Student: Which surface of the target does this nanobody cover?

Tutor: The target is an SprT-like domain-containing protein from Acidobacteriota, possibly just one domain of it. The nanobody covers a helix near its C-terminus and the loop that follows, and reaches toward the end of an N-terminal helix. Nothing here is measured: structures and binding effects alike are computed.

Student: The target sequence is MLVTVRHQAQAILRAAGWDLRPCPIVWSPRMSRCAGLFVVEKDRRGVWHPEIRLSIPLLRRRDRAWPVQVCGCHCRTPEEVVRRILEHELIHYKLWAEGVDFGHTDRFRQLAWEAFQHSAITHGIGHEEP

The starting nanobody is QVQLVESGGGLVQAGGSLRLSCAASGYISGLKNMGWYRQAPGKERELVAGISVYSSRTYYADSVKGRFTISRDNAKNTVYLQMNSLKPEDTAVYYCAATRESPGITTYWGQGTQVTVSS

Backbone model:
């Protein structure tokens, strides 16, 4: 049975002990430079909305040589790749939800290592995410 | 509760080496990561290097990559930081830290050991 990325994100947040529900997560068929993005967009009422975008071209490949490094982690399956990308984007979301700098700060790096044992802040597939 | 005891700090000339040790004792079941943070006067504490308790994965801050090596002796629950090619900007109090598996992240800290690198 396929576990949805929303269910994966919920499990990730719970395991990290972060008191958040997942923001919207969408698959993007035209996103070919970055494996994942965390974006915040303003609606017509001036309200900011967070969203995680996942690359179909980079994350649903079947012709990849394995293992692959993602966020400094050795991944052996597409599911492991998606999990590592989700973990990375969820750190951006947590920091944004806390109202602090949600870029690749020292706090980002510390959370990535402490919660998920990520040893790199780059995805390691596609171009470096902003 | 976890007790972390650091050793190996001291004064060294630039270009020199030091090896820090951190022994963990007490309720160590469920520890997830161990590692080293440092804090220079007037600066925030920063993560320097980390090692997973259950795997061989490691983390290094960019400023220390290629110069510092973290390792772990599983039998002794001890983590080491080999610091080579030391620079004056490495001068700081170095703290051993350990994190416990969930719910949430709990971090235990050692008392710190001073590392001073003279030019």
């Amino acid at each position: 049975m396929l576990v949805t990325v929303r269910h994966q994100a919920q499990a990730i947040l719970r395991a990290a002990g972060w008191d958040l529900r997942p923001c919207p997560i969408v698959w993007s068929p035209r996103m070919s430079r970055c494996a994942g993005l965390f974006v915040v967009e303003k609606d017509r009422r001036g309200v900011w909305h967070p969203e995680i975008r996942l690359s179909i071209p980079l994350l649903r490949r079947r012709d990849r040589a394995w293992p692959v490094q993602v966020c400094g982690c050795h991944c052996r399956t597409p599911e492991e790749v998606v999990r590592r990308i989700l973990e990375h984007e969820l750190i951006h979301y947590k920091l944004w939800a806390e109202g602090v700098d949600f870029g690749h700060t020292d706090r980002f790096r510390q959370l990535a290592w402490e919660a998920f044992q990520h040893s790199a802040i780059t995805h390691g597939i596609g171009h470096e995410e902003p | 509760q976890v007790q972390l005891v650091e050793s190996g700090g001291g004064l060294v000339q630039a270009g020199g080496s030091l090896r820090l040790s951190c022994a963990a004792s007490g309720y160590i079941s469920g520890l997830k990561n161990m590692g080293w943070y440092r804090q220079a006067p007037g600066k925030e504490r920063e993560l320097v290097a980390g090692i997973s308790v259950y795997s061989s994965r490691t983390y290094y801050a960019d400023s220390v990559k290629g110069r510092f090596t973290i390792s772990r002796d599983n039998a002794k629950n001890t983590v080491y930081l080999q610091m080579n090619s030391l620079k004056p900007e490495d001068t700081a109090v170095y703290y051993c830290a350990a994190t416990r598996e969930s719910p949430g992240i709990t971090t235990y800290w050692g008392q710190g050991t001073q590392v001073t690198v003279s030019s």

How do they meet?

Tutor: Numbering runs sequentially along each chain, with no antibody scheme. The binder's K32 and N33 in CDR1, and S52, R57 and Y59 in CDR2, gather around the target's W113 and Q117. Framework Y37 hydrogen-bonds to target E114, and L47 rests on W113. Changes always refer to the binder, and this design is the current lead.

Student: The first round makes T58K and G104H. T58 grazes the target's W113 and S119, while G104, in CDR3, grazes its A15, A16 and G17. What happens?

Tutor: The variant underperforms in silico and has no reliable pose. Histidine may crowd a spot that glycine fits, though lysine could also be responsible.

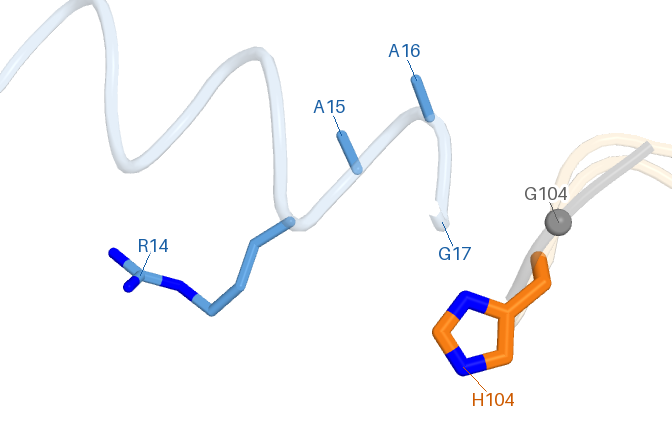
G104H beside target R14 to G17, with old side chains gray, new ones orange and target residues blue. Here and below, any dashes link polar atoms that lie close in one sampled model; the text counts only contacts that most of the models share.

Student: What about T58S with E101L? E101, in CDR3, has no stable contact.

Tutor: Predicted affinity rises, and this becomes the current lead. S58 grazes the same residues, while L101 brushes target A15, A16 and A115. Leucine plausibly suits those alanines better than a carboxylate does, but the changes aren't separated.

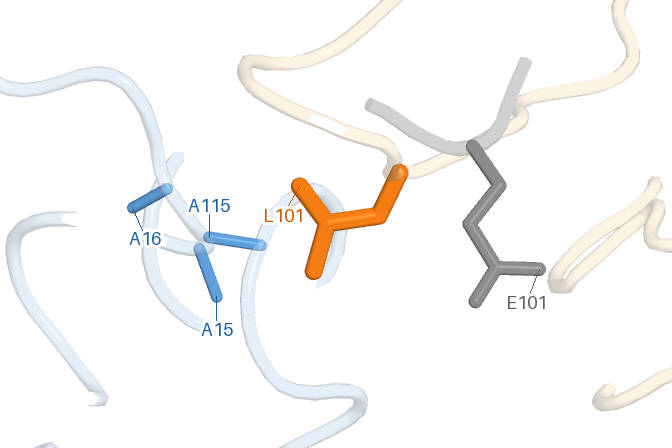
E101L near target A15, A16 and A115.

Student: Next come Y54Q and R57D. Y54 has no lasting contact. R57 lies against target C73 and Q117 and bonds to Q117's backbone, close to the like-charged R84.

Tutor: By the model, this is less likely to bind. Q54 stays free, D57 only skims W113, and binder K32 loses its hydrogen bond to target A115. Removing the repulsion apparently doesn't repay the lost contacts.

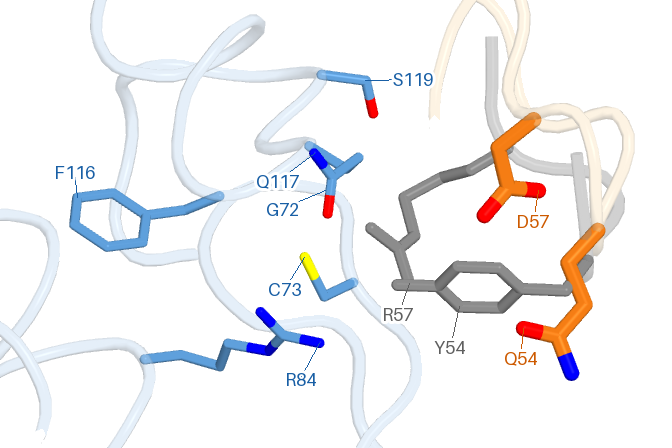
R57D and Y54Q with target C73, R84 and Q117.

Student: And K32W with R57Y? K32 bonds to the backbone of target A115, and holds Q117 by packing and through its own backbone.

Tutor: Predicted affinity falls steeply, and no credible pose emerges. Two rigid rings may be hard to accommodate around Q117.

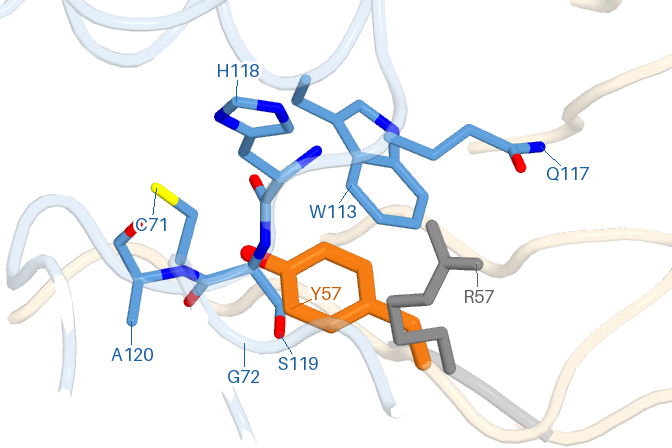
R57Y laid onto the earlier design's pose, near target G72, W113 and Q117.

Student: Suppose K32N replaces that lysine, and Y54F the free tyrosine?

Tutor: That underperforms in silico. N32 retains only the backbone bond to Q117, F54 finds no partner, and binder I105 leaves target E114. Thinner packing may contribute.

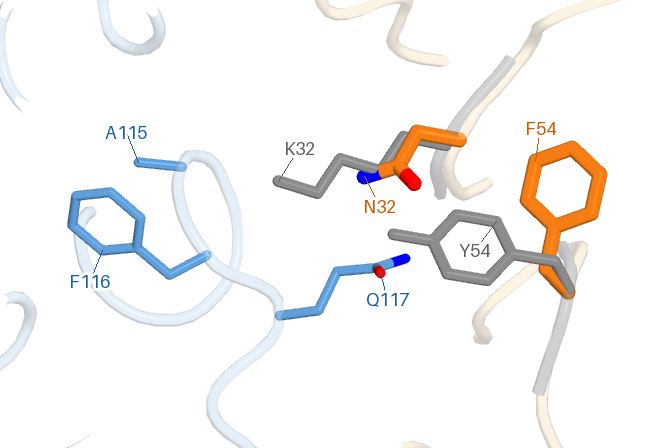
K32N and Y54F near target A115, F116 and Q117.

Student: How about K32R with R57Y, changing both residues that lean on Q117?

Tutor: The model rates it less likely to bind. R32 reproduces the lysine's contacts. Y57 packs against target C73 and W113 and bonds to H74's backbone, but abandons Q117, which may be the cost.

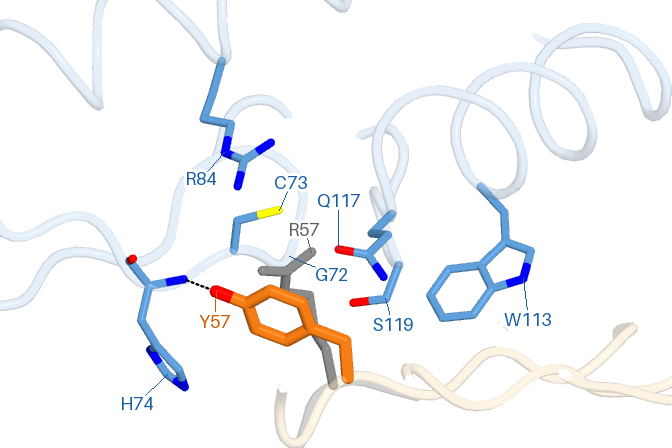
R57Y among target C73, H74, W113 and Q117.

Student: Now Y59W and G104A. In the current lead, Y59 sits against target R109, W113 and S119, and G104 makes a backbone-to-backbone hydrogen bond with A15.

Tutor: Predicted affinity drops. W59 trades S119 for Q110, and A104 loses the bond. Binder D62 and K65 approach like charges, target D106 and R109, so the added bulk may shift the whole nanobody.

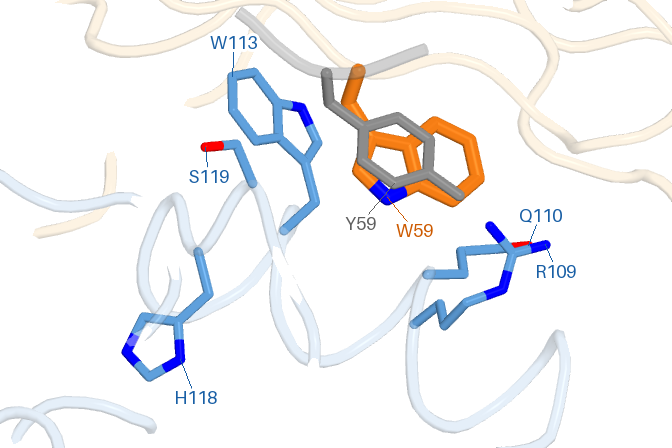
Y59W with target R109, Q110, W113 and S119.

Student: What do S58Y and G104L do, where serine skims W113 and S119 and glycine bonds to A15?

Tutor: The design is far less likely to bind, by the model, and lacks a dependable pose. Every replacement of G104 has fared worse, suggesting little room there, though each had a companion change.

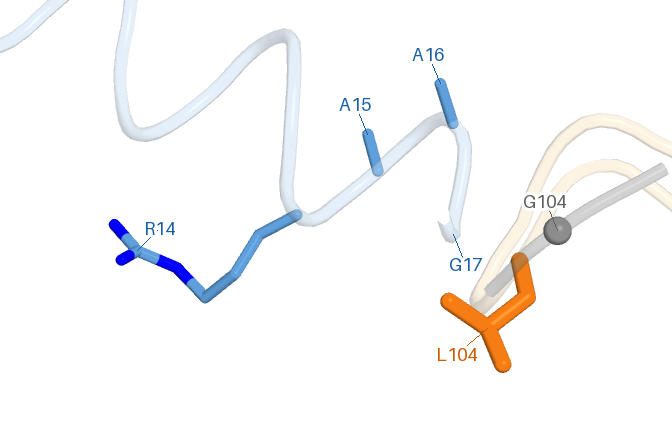
G104L beside target R14 to G17.

Student: And S58G with I105L? I105, in CDR3, rests on target E114 and A115.

Tutor: The pair underperforms in silico. Both positions keep their partners, so the contacts offer no explanation.

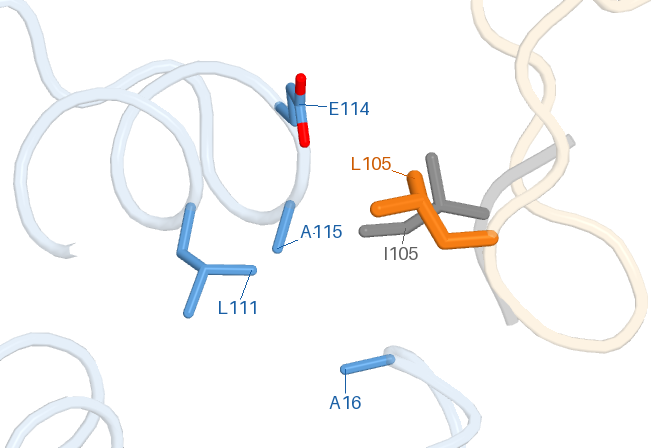
I105L near target E114 and A115.

Student: Then I51L and S52T. I51 brushes target W113, and S52 hydrogen-bonds to Q117.

Tutor: Predicted affinity declines. L51 still brushes W113, while T52 packs against W113 and Q117 without the bond. Binder K32 and N33 also lose contacts with Q117, so threonine's extra methyl may disturb its neighbours.

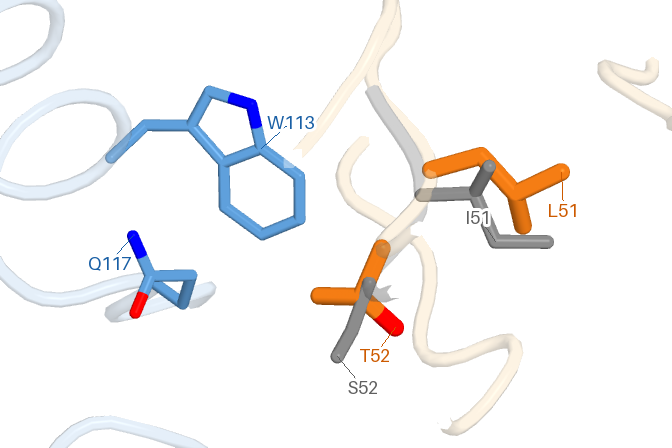
S52T and I51L with target W113 and Q117.

Student: What if K32L removes the lysine's bond to A115, and Y54T shrinks the free tyrosine?

Tutor: Predicted affinity is about level, and the current lead stays. L32 keeps the packing and backbone bond with Q117, T54 grazes Q117, and binder N33 loses its hydrogen bonds. The positive charge at 32 looks dispensable.

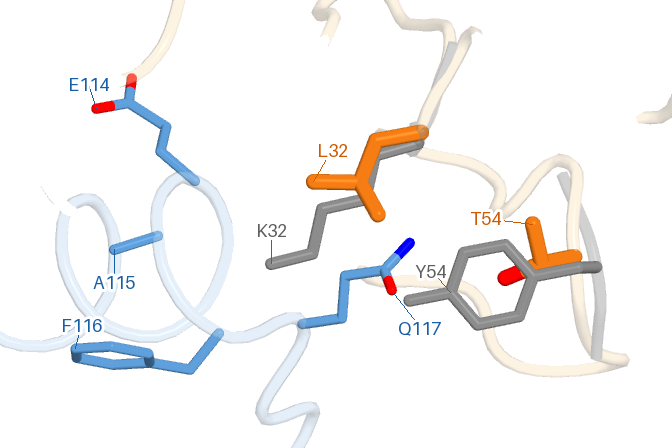
K32L and Y54T near target A115 and Q117.

Student: Next are N33Y and S52A. N33 nestles against target W113 and Q117, bonding to the former's backbone and to Q117, which is also S52's partner.

Tutor: This underperforms badly in silico, with no trustworthy pose. Tyrosine may be too large for asparagine's place, although the serine's hydroxyl goes too.

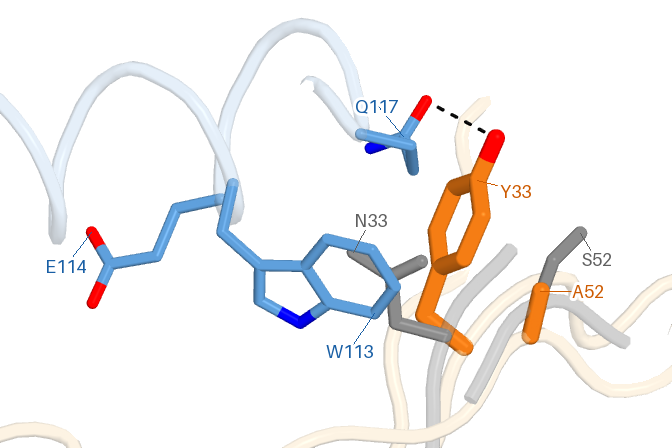
N33Y and S52A with target W113, E114 and Q117.

Student: And Y54F with R57F, replacing the free tyrosine and the arginine on C73 and Q117?

Tutor: Predicted affinity falls sharply, and the pose is uncertain. Phenylalanine's ring cannot hydrogen-bond to the target's backbone, which may matter at 57.

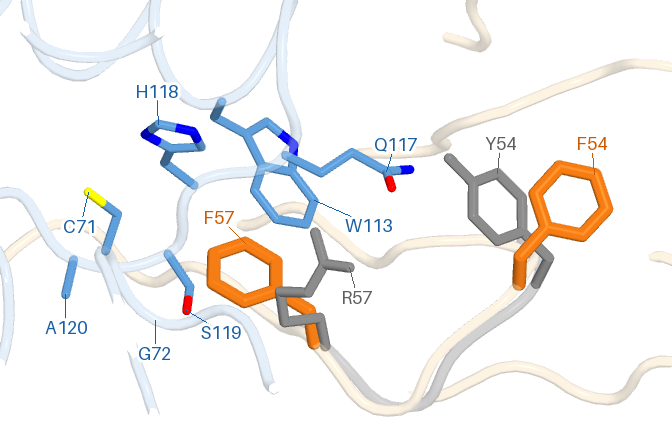
R57F and Y54F laid onto the earlier design's pose, near target G72, W113 and Q117.

Student: What about K32G and Y59L? The lysine holds A115 and Q117, and the tyrosine covers R109, W113 and S119.

Tutor: The model finds it much less likely to bind and settles on no pose. Glycine may loosen CDR1, or leucine may suit the partly polar site poorly.

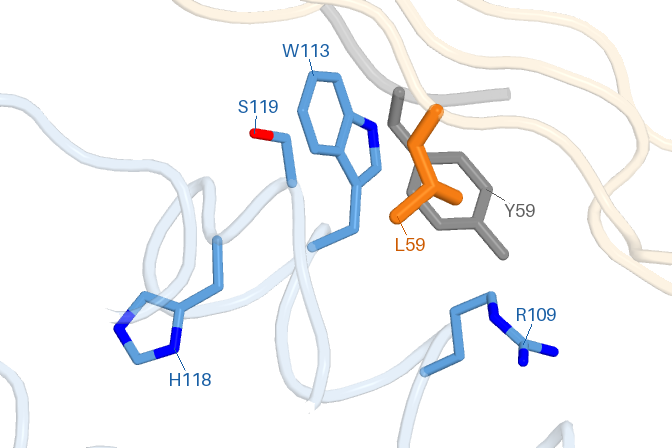
Y59L with target R109, W113, H118 and S119.

Student: Now S52A with R57N. Both old residues bond to Q117, and the arginine sits near target R84.

Tutor: It outperforms in silico and becomes the current lead. A52 just skims W113 and Q117. N57 packs against W113 and bonds to target S119 and the backbones of G72 and Q117. A neutral amide probably satisfies those loops without repelling R84, though the credit may be shared. K32 loses its A115 bond and Q117 packing. Since S52A is tolerated here, N33Y looks the likelier earlier culprit.

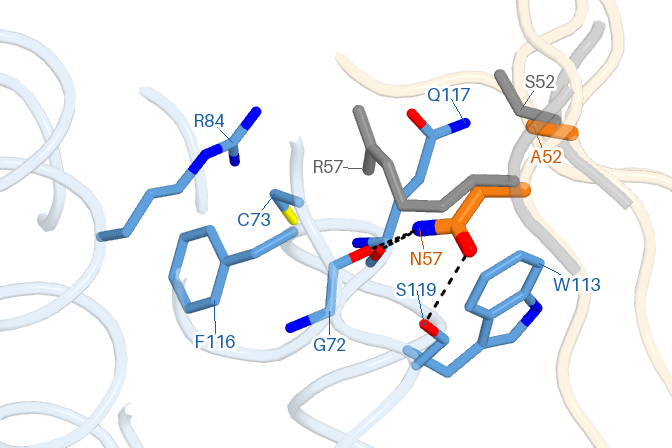
R57N and S52A with target G72, R84, W113, Q117 and S119.

Student: And K32D with N33P? K32 now has only its backbone bond to Q117, while N33 still packs and bonds with W113 and Q117.

Tutor: Predicted affinity hardly moves, so neither change is kept. D32 has no stable contact, but P33 still packs against both residues, and A52 closes in on them. Compact packing may make up for the lost hydrogen bonds.

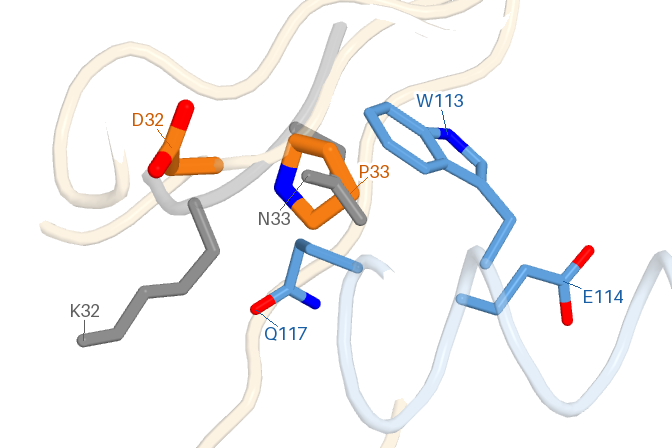
N33P and K32D with target W113, E114 and Q117.

Student: What of Y59N and L101F? Y59 now rests on target R109 and W113, and L101 brushes A15, A16 and A115.

Tutor: This is more likely to bind, by the model, and both changes are kept. N59 preserves the packing and adds hydrogen bonds to R109 and H118's backbone, while F101 only grazes E114, A115 and Q117. Binder L47's backbone now bonds to R109 and Q110, though N57 loses S119. The smaller amide may let the framework settle closer, but its effect isn't isolated.

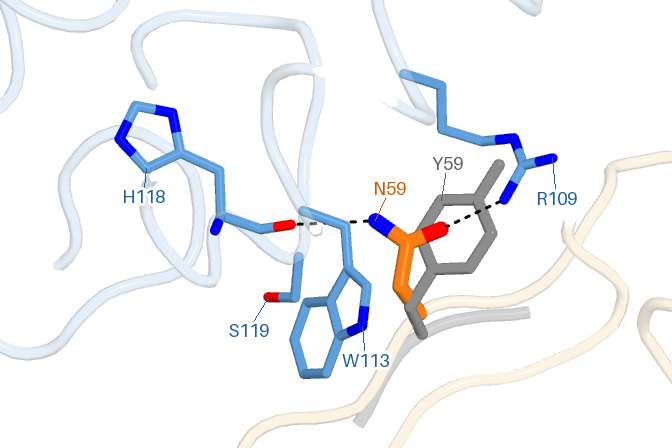
Y59N with target R109, W113, H118 and S119.

Student: Which design is best overall?

Tutor: That one, carrying S52A, R57N, T58S, Y59N and E101F. It far outperforms the start in silico, with moderate confidence in the predicted interface.

Its sequence is QVQLVESGGGLVQAGGSLRLSCAASGYISGLKNMGWYRQAPGKERELVAGIAVYSSNSNYADSVKGRFTISRDNAKNTVYLQMNSLKPEDTAVYYCAATRFSPGITTYWGQGTQVTVSS

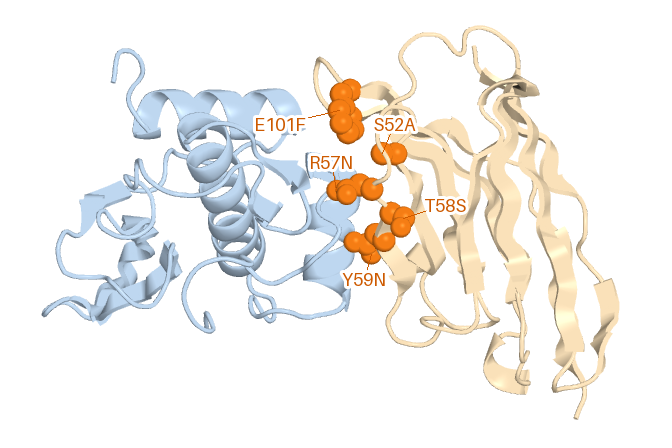
The final complex, target pale blue and binder pale orange, with side chains that differ from the start as orange spheres.

Student: So what does this target want from a binder?

Tutor: The predictions favor compact side chains around the target's W113 and Q117. At binder positions 57 and 59, they favor asparagines, which pack against W113 while bonding to exposed loop backbone and, from 59, to R109. Position 33 takes asparagine or proline, and 52 does well as alanine alongside N57. Position 32 tolerates leucine or aspartate in some settings.

Framework Y37 and L47 hold the target's helix in every sense needed here: the hydroxyl bonds to E114, and the leucine covers Q110 and W113. In CDR3, the predictions favor glycine at 104 against A15, isoleucine at 105 against A115, and a hydrophobic residue at 101.

They disfavor rings at 33 and 57, aspartate at 57, threonine at 52, tryptophan or leucine at 59, and anything larger than glycine at 104. Because the changes come in pairs, each single-position preference remains an inference.